# Side-chain swaps in a minibinder for L-rhamnose 1-epimerase

The binder covers a largely helical surface of L-rhamnose 1-epimerase from Bacteroidota, where basic side chains lie among small and nonpolar ones, and it extends over the adjoining loops. It is a 63-residue minibinder that presents two helices to this surface.

Target sequence: MKRVGMVTGIRPEKIAYYKELHAATWQGVLKKIHEANIRNYTIYLKQIDTAYYLFSHYEYIGTDYESDMKKIAADSVTQRWWRETAPCQLPLPEAAAKGETWTAMEEVFHAD

Starting binder: GKFSEEQIKEIKESYKFFKKKYQEVEKEIEENPDDPSKTYYLQRMAYAYAAEIKLPEKLLAEA

Predicted structure:
Amino acid sequence: MKRVGMVTGIRPEKIAYYKELHAATWQGVLKKIHEANIRNYTIYLKQIDTAYYLFSHYEYIGTDYESDMKKIAADSVTQRWWRETAPCQLPLPEAAAKGETWTAMEEVFHAD
Amino acid sequence: GKFSEEQIKEIKESYKFFKKKYQEVEKEIEENPDDPSKTYYLQRMAYAYAAEIKLPEKLLAEA
Repeated sequence: MKRVGMVTGIRPEKIAYYKELHAATWQGVLKKIHEANIRNYTIYLKQIDTAYYLFSHYEYIGTDYESDMKKIAADSVTQRWWRETAPCQLPLPEAAAKGETWTAMEEVFHAD
Repeated sequence: GKFSEEQIKEIKESYKFFKKKYQEVEKEIEENPDDPSKTYYLQRMAYAYAAEIKLPEKLLAEA
């Protein structure tokens, strides 16, 4: 099992829409997340100083993470979903430099 | 191919969508050259859209 924690920024004027989207996450998106061996997927919102951030965490229970992530990325419903969610987000500079949206966080503690 | 026709169609739509968003932000930067705080925010948005373009490009290269 792999634990994944990530952070990205969010445009303040898009927070309400982002919450609306995730209050009724499309079933096809949820299906692909599950099929990709992702479990216990949670996204937290926090204001730090004048900026707003999304902190995500999930468990990956599969055997080929890169392959499973590519299957999600190639999924048609997921592509439509990301066209709605991605404009809300503001990648940290280090993620943007790599052509990525989310920045991986270092795990410093875990207890079962 | 590795992807279905529907997958390729949606990946191309994402490429077009984010490319258009990127171009709109770049145009807004050009139209507001004397507002540093707005320019900084717009540059952050441009970086975000540029990042979103890279994934469809990579997937289409594998198609």

All structures and effects on binding are computational judgments of a predicted interface, and none is measured. Each round applies one or more swaps to the incumbent, the best design so far, and compares the variant with it.

Round 1. Against the target, the E10D+F17M+L59V form is predicted to perform far worse than the incumbent, here the starting design. In the incumbent, E10 on helix 1 forms salt bridges with target R80 and R83, F17 lies against target R83 and P87, and L59 on helix 2 touches target A73. The variant cannot be placed reliably, so its contacts are unknown. Aspartate keeps the charge but may lack the reach for the arginines, although the loss cannot be assigned to any one swap.

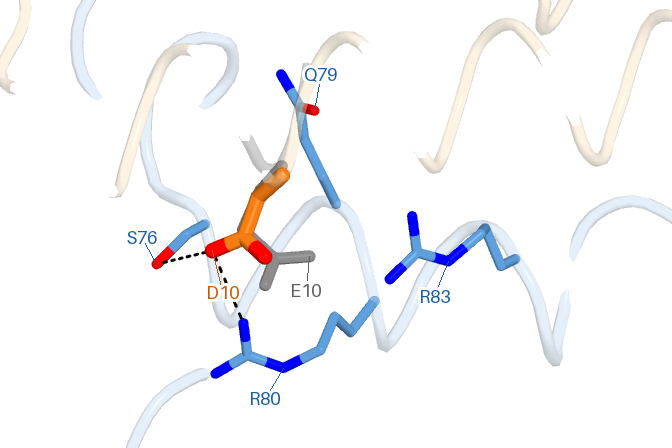
The E10D swap beside target S76, Q79, R80 and R83, with the old side chain in gray, the new one in orange and target residues in blue. Each close-up shows one of several predicted models, with close polar atoms joined by dashes; only those that persist from model to model count as bonds in the text.

Round 2. In the M45E+A51L variant, predicted recognition of the target is about equal to the incumbent's. On helix 2, E45 keeps the methionine's contact with target R11 and adds a salt bridge to it, while L51 extends the alanine's contact from target G99 to P91. Elsewhere, hydrogen bonds from binder Y41 to target E13 and from binder E52 to target T101 disappear. Gains and losses may cancel, and neither swap is kept.

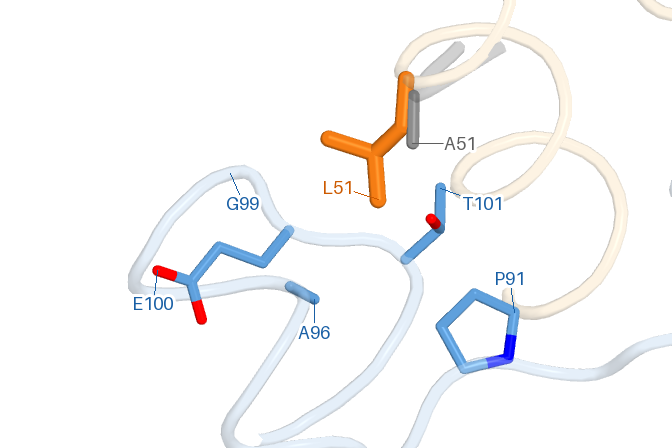
The A51L swap with target P91, A96, G99, E100 and T101.

Round 3. Should the binder carry F17M+L59F, its affinity is expected to fall sharply. The swaps replace the ring lying over target R83 and P87 with a flexible chain and put a bulky ring where leucine meets target A73. No dependable binding geometry emerges, and the incumbent stays. F17M also appears in round 1, but position 59 changes both times, so the methionine is not singled out.

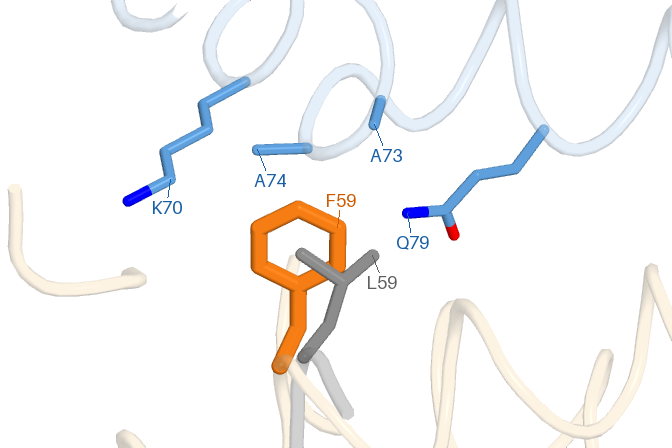
The L59F swap with target K70, A73, A74 and Q79.

Round 4. The computed effect of A48Q is favorable for binding. The alanine on helix 2 touches only target P91, whereas the glutamine also reaches target Q89 and T101, and binder Y41 settles against target R11 and L90. Binder A51 and K54 lose touch with target G99, and E52 loses its hydrogen bond to T101. The longer, neutral side chain probably fills space between the target's loops that alanine leaves open. The variant becomes the incumbent.

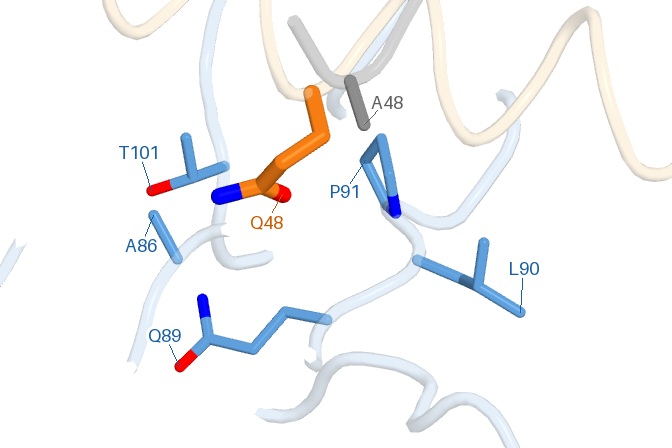
The A48Q swap with target A86, Q89, L90, P91 and T101.

Round 5. F18Y is flagged as probably making no difference to predicted affinity. The ring on helix 1 still rests against target R83 and A86, and the tyrosine adds hydrogen bonds to the backbone of target W82 and R83. Binder I11, meanwhile, loses contact with target Q79. The site seems to accept a hydroxyl without rewarding it, perhaps because the new bonds only replace bonds to water. F18 stays.

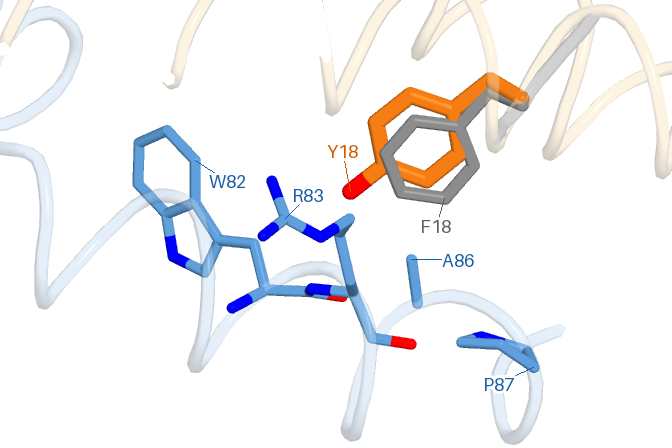
The F18Y swap with target W82, R83, A86 and P87.

Round 6. The F3V+Q7K+S14N form is predicted to perform far worse than the incumbent. Binder F3, in the N-terminal loop, had covered target A74; on helix 1, Q7 had only grazed target A74, D75 and S76, and S14 had formed hydrogen bonds with target Q79 and R83. The variant's position on the target is uncertain. Asparagine may be too large for the serine's place, or valine too small to replace the ring, but the causes cannot be separated. The swaps are dropped.

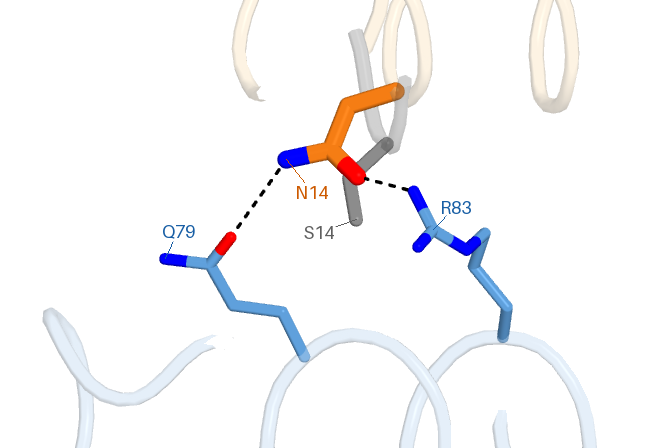
The S14N swap with target Q79 and R83.

Round 7. With E28L+E52Q, modelled recognition matches that of the incumbent. Position 28 on helix 1 has no lasting contact with the target as either residue. On helix 2, Q52 touches target A86 just as the glutamate does, which suggests that the negative charge contributes little there. Binder F18 regains contact with target P87, but binder K2 comes near the like charge of target K70. The incumbent stands.

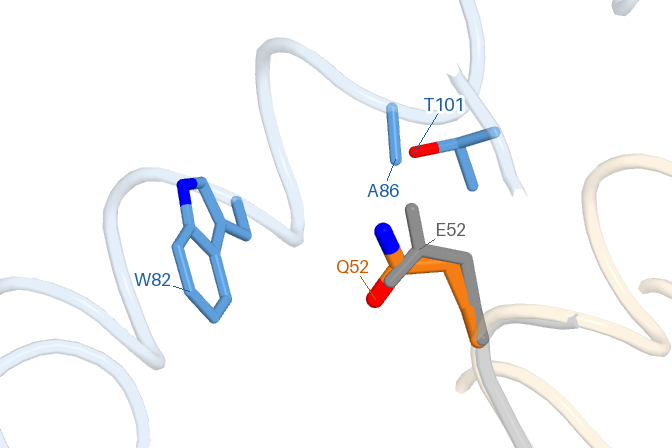
The E52Q swap with target W82, A86 and T101.

Round 8. If the binder carries Y49F+E52M, its affinity is expected to rise. F49 keeps the tyrosine's contact with target P87. M52 spreads across target W82, A86 and T101, where the glutamate reaches only A86. In addition, binder Q48 gains a hydrogen bond to the backbone of target A86, and binder F18 meets P87. A flexible nonpolar chain plausibly suits the tryptophan and alanine better than a polar one, though the gain belongs to the pair. Both swaps enter the incumbent.

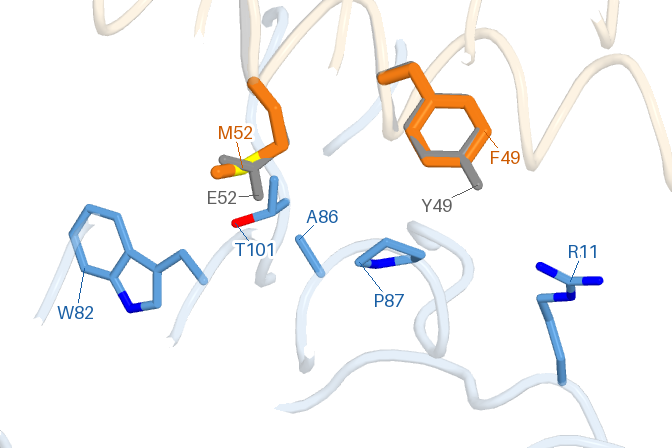
The E52M and Y49F swaps with target R11, W82, A86, P87 and T101.

Round 9. For F3Y+R44Q+P56Q, the predicted effect on binding is favorable. Y3 stays against target A74. On helix 2, Q44 keeps the arginine's hydrogen bond to the backbone of target P91 but gives up L90, and Q56 forms a hydrogen bond with target Q79, where proline has no stable contact. Binder Q7 and K54 also gain hydrogen bonds to the backbone of target A74 and K98, respectively. Removing a proline may steady the helix, and removing an arginine may ease repulsion from a basic surface, but neither is tested alone. All three swaps are carried forward.

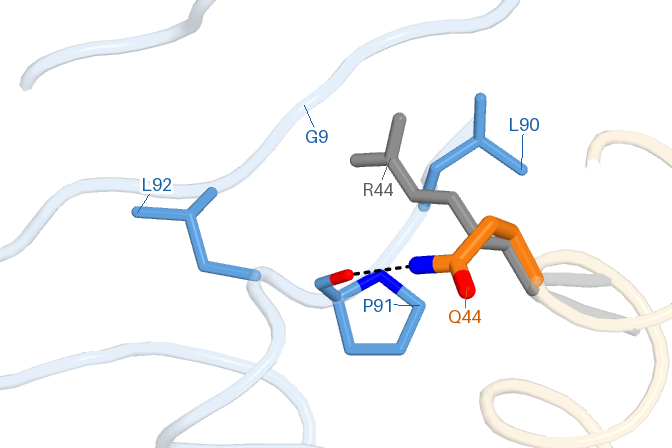
The R44Q swap with target G9, L90, P91 and L92.

Round 10. F18R+M52S is flagged for a large predicted loss of affinity. In the incumbent, F18 and M52 both meet target A86, with the ring also covering target R83 and P87 and the methionine covering W82 and T101. The variant finds no well-defined position on the target. Arginine would bring a positive charge next to R83, and serine is probably too short to reach W82, so either swap could be responsible. Neither is kept.

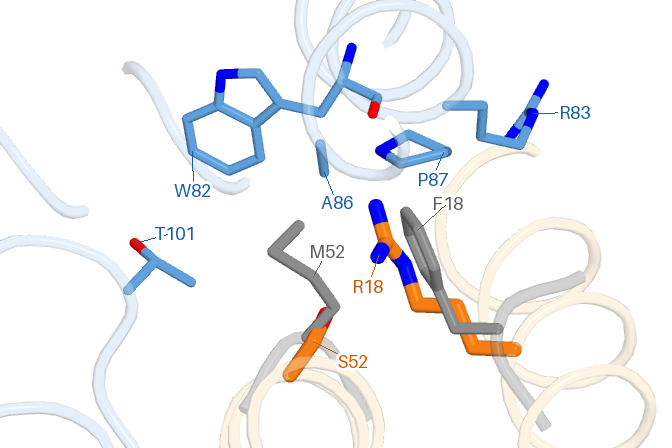
The F18R and M52S swaps, with the variant laid onto the earlier design's pose, beside target W82, R83, A86, P87 and T101.

Round 11. The Y3L+E13I+F18H form is modelled as performing far worse than the incumbent. The swaps remove the binder's aromatic ring at target A74, a glutamate on helix 1 that just brushes target R83, and the phenyl ring over target R83, A86 and P87. The resulting complex is too uncertain to yield contacts. Histidine, smaller and more polar than phenylalanine or tyrosine, may cover that patch poorly, but the other swaps could matter as much. The incumbent is retained.

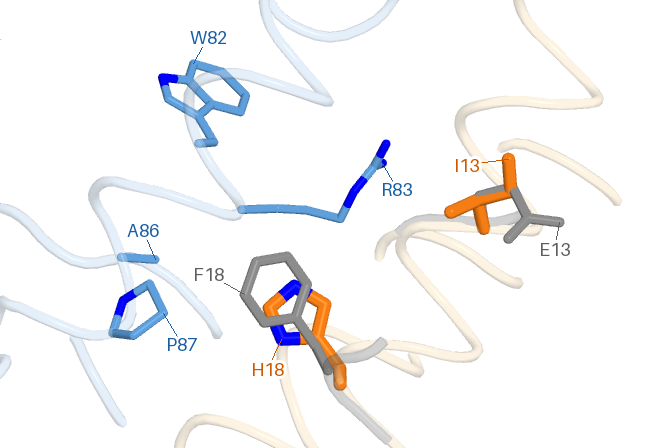
The F18H and E13I swaps with target W82, R83, A86 and P87.

Round 12. In the I11F+Y41L variant, computed recognition is level with the incumbent's. F11 on helix 1 adds target A74 to the isoleucine's contact with Q79. L41 on helix 2 still touches target L90 but lacks the tyrosine's hydrogen bonds to target R11 and E13. Binder E6 and E10 also lose backbone hydrogen bonds with target S76 and R83, respectively. Either the larger ring compensates or the lost bonds are worth little. Neither swap is adopted.

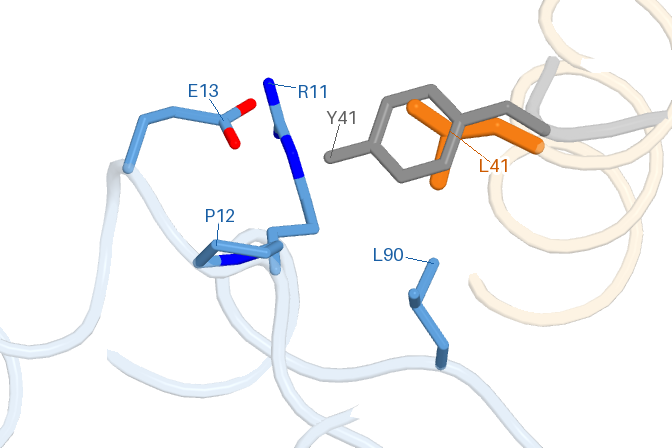
The Y41L swap with target R11, P12, E13 and L90.

Round 13. Should the binder carry Q7V, its affinity is expected to hold steady. Valine keeps the contact with target A74 but cannot make the glutamine's hydrogen bond to that residue's backbone. Binder E6 loses its bond to target S76, while binder E10 picks up contact with target Q79. The bonds near the start of helix 1 appear dispensable, and Q7 remains.

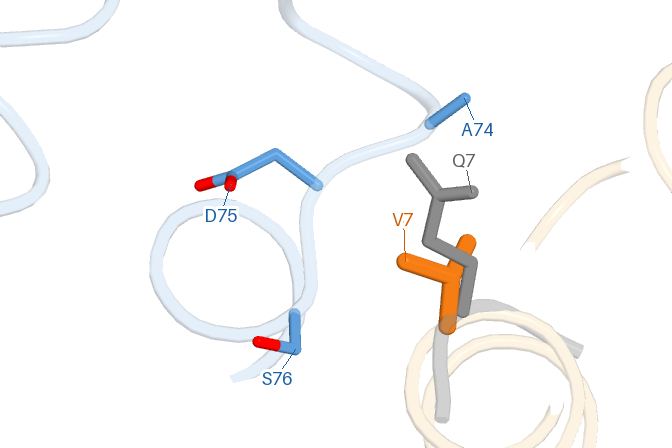
The Q7V swap with target A74, D75 and S76.

Round 14. The modelled effect of F17E is neutral for binding. The phenylalanine lies against target R83 and P87; the glutamate leaves P87 but forms a salt bridge with R83, and binder K21 takes up contact with the proline. An arginine offers both a surface to lie against and a charge to pair with, which may explain the even trade. A ring is therefore not required here, making its loss alone a less likely explanation for rounds 1 and 3. F17 is retained.

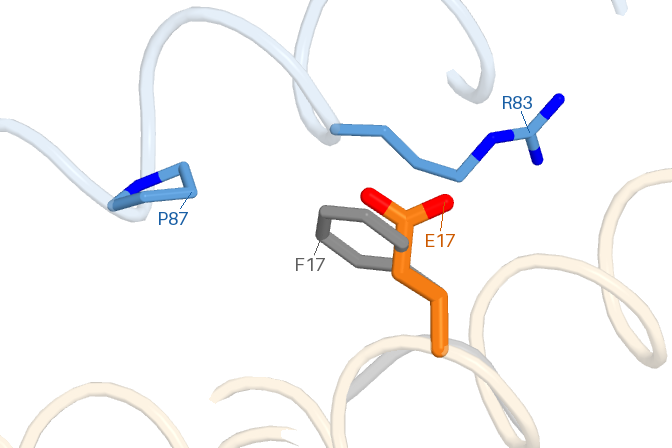
The F17E swap with target R83 and P87.

Round 15. Y47V is flagged as leaving predicted affinity essentially unchanged. The valine on helix 2 keeps the tyrosine's contact with target A96 and adds target P91, while binder A51 loses target G99. A small nonpolar side chain seems sufficient beside these compact residues. With no gain, Y47 stays.

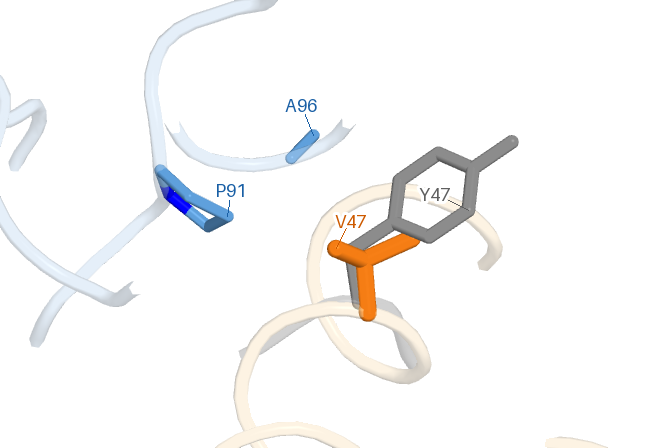
The Y47V swap with target P91 and A96.

Round 16. The E6Y form is predicted to perform on a par with the incumbent. The glutamate on helix 1 has a backbone hydrogen bond with target S76, whereas the tyrosine leans against S76 and forms a hydrogen bond with target R80. One modest interaction appears to substitute for another, and the swap is not kept.

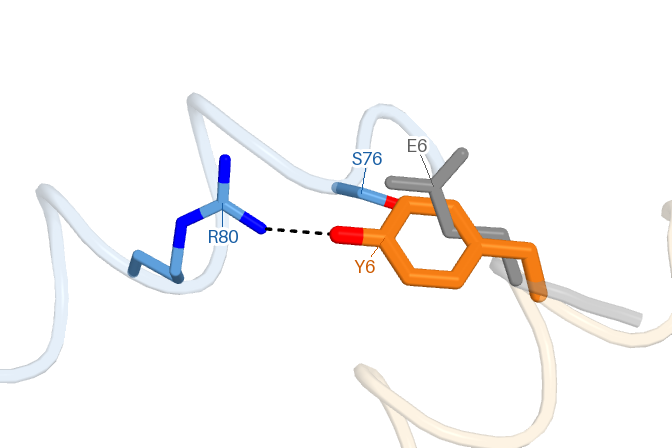
The E6Y swap with target S76 and R80.

Round 17. With Y41N, predicted recognition is about the same as the incumbent's. The tyrosine forms hydrogen bonds with target R11 and E13 and lies against R11 and L90, while the shorter asparagine makes no persistent contact at all. The contacts alone do not explain why this costs so little. Together with round 12, the result suggests that this edge of the interface bears little load. Y41 remains.

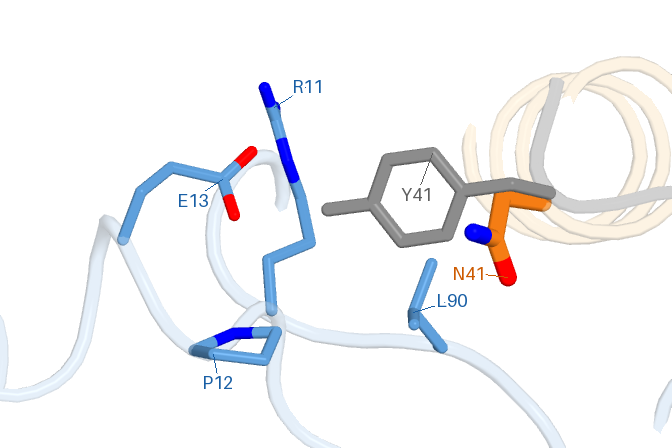
The Y41N swap with target R11, P12, E13 and L90.

Round 18. If the binder carries E10R+M52I, its affinity is expected to fall steeply. R10 touches only target S76, forfeiting the glutamate's salt bridges to target R80 and R83. The branched I52 keeps target A86 and T101 but no longer reaches W82. Binder S14 also loses its hydrogen bond to R83, and binder F17 slips off target P87. Charge reversal beside the arginines is a plausible cause, but the lost tryptophan contact may share the blame. Both swaps are discarded.

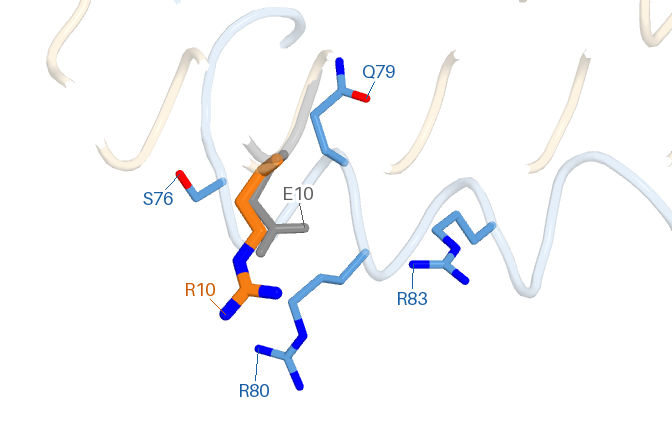
The E10R swap with target S76, Q79, R80 and R83.

Round 19. For E62D, the computed effect on binding is neutral. Near the end of helix 2, the aspartate keeps the salt bridge to target K70 and loses only the glutamate's close packing against it. The flexible lysine can presumably meet an acid of either length. E62 stays.

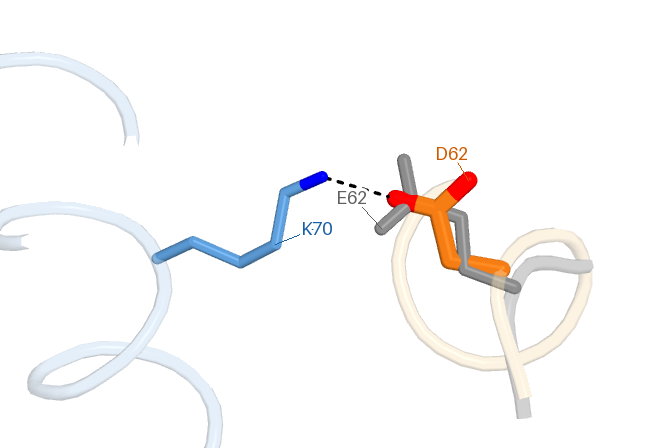
The E62D swap with target K70.

The best design overall is the incumbent from round 9, which carries F3Y+R44Q+A48Q+Y49F+E52M+P56Q. It is predicted to bind far better than the starting design, and its interface is modelled with confidence.

Final binder: GKYSEEQIKEIKESYKFFKKKYQEVEKEIEENPDDPSKTYYLQQMAYQFAAMIKLQEKLLAEA

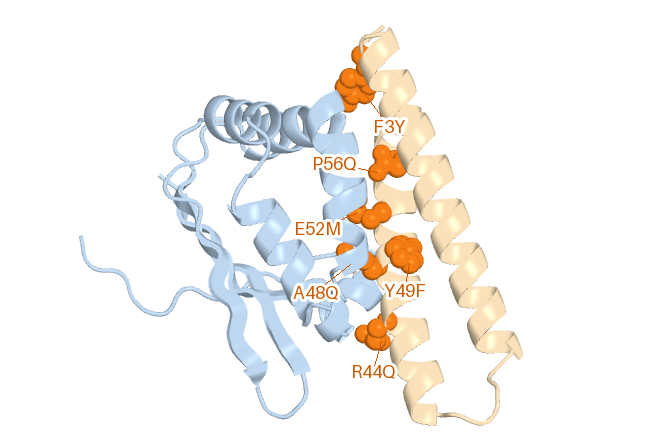
The final complex, with the target in pale blue, the binder in pale orange and the side chains that differ from the start as orange spheres.

The predictions favor a binder that covers the target from Q79 to P91 with a mix of acidic, nonpolar and neutral polar side chains. On helix 1, they favor glutamate at position 10 to pair with target R80 and R83, serine at 14 to bond with Q79 and R83, and phenylalanine or tyrosine at 18 over R83 and A86. The evidence for E10 and S14, and against other residues at 18, comes from combined swaps.

On helix 2, the clearest preference is glutamine over alanine at 48, reaching target Q89, P91 and T101, the only predicted gain traced to a single swap. Methionine at 52, against target W82 and A86, is favored together with phenylalanine at 49, against P87. Glutamines at 44 and 56, bonding to the target's P91 backbone and to Q79, are favored as a group with tyrosine at 3. Binder positions 6, 7, 17, 41, 47 and 62 each tolerate at least one substitute, and an added hydrogen bond or salt bridge does not by itself ensure a predicted gain.

The changes to avoid are those seen in the large predicted losses, none of them tested alone. They include a shortened or positive side chain at 10, asparagine at 14, arginine or histidine at 18, and serine or isoleucine at 52. Methionine at 17, a nonaromatic residue at 3, and replacement of L59 beside target A73 also warrant caution.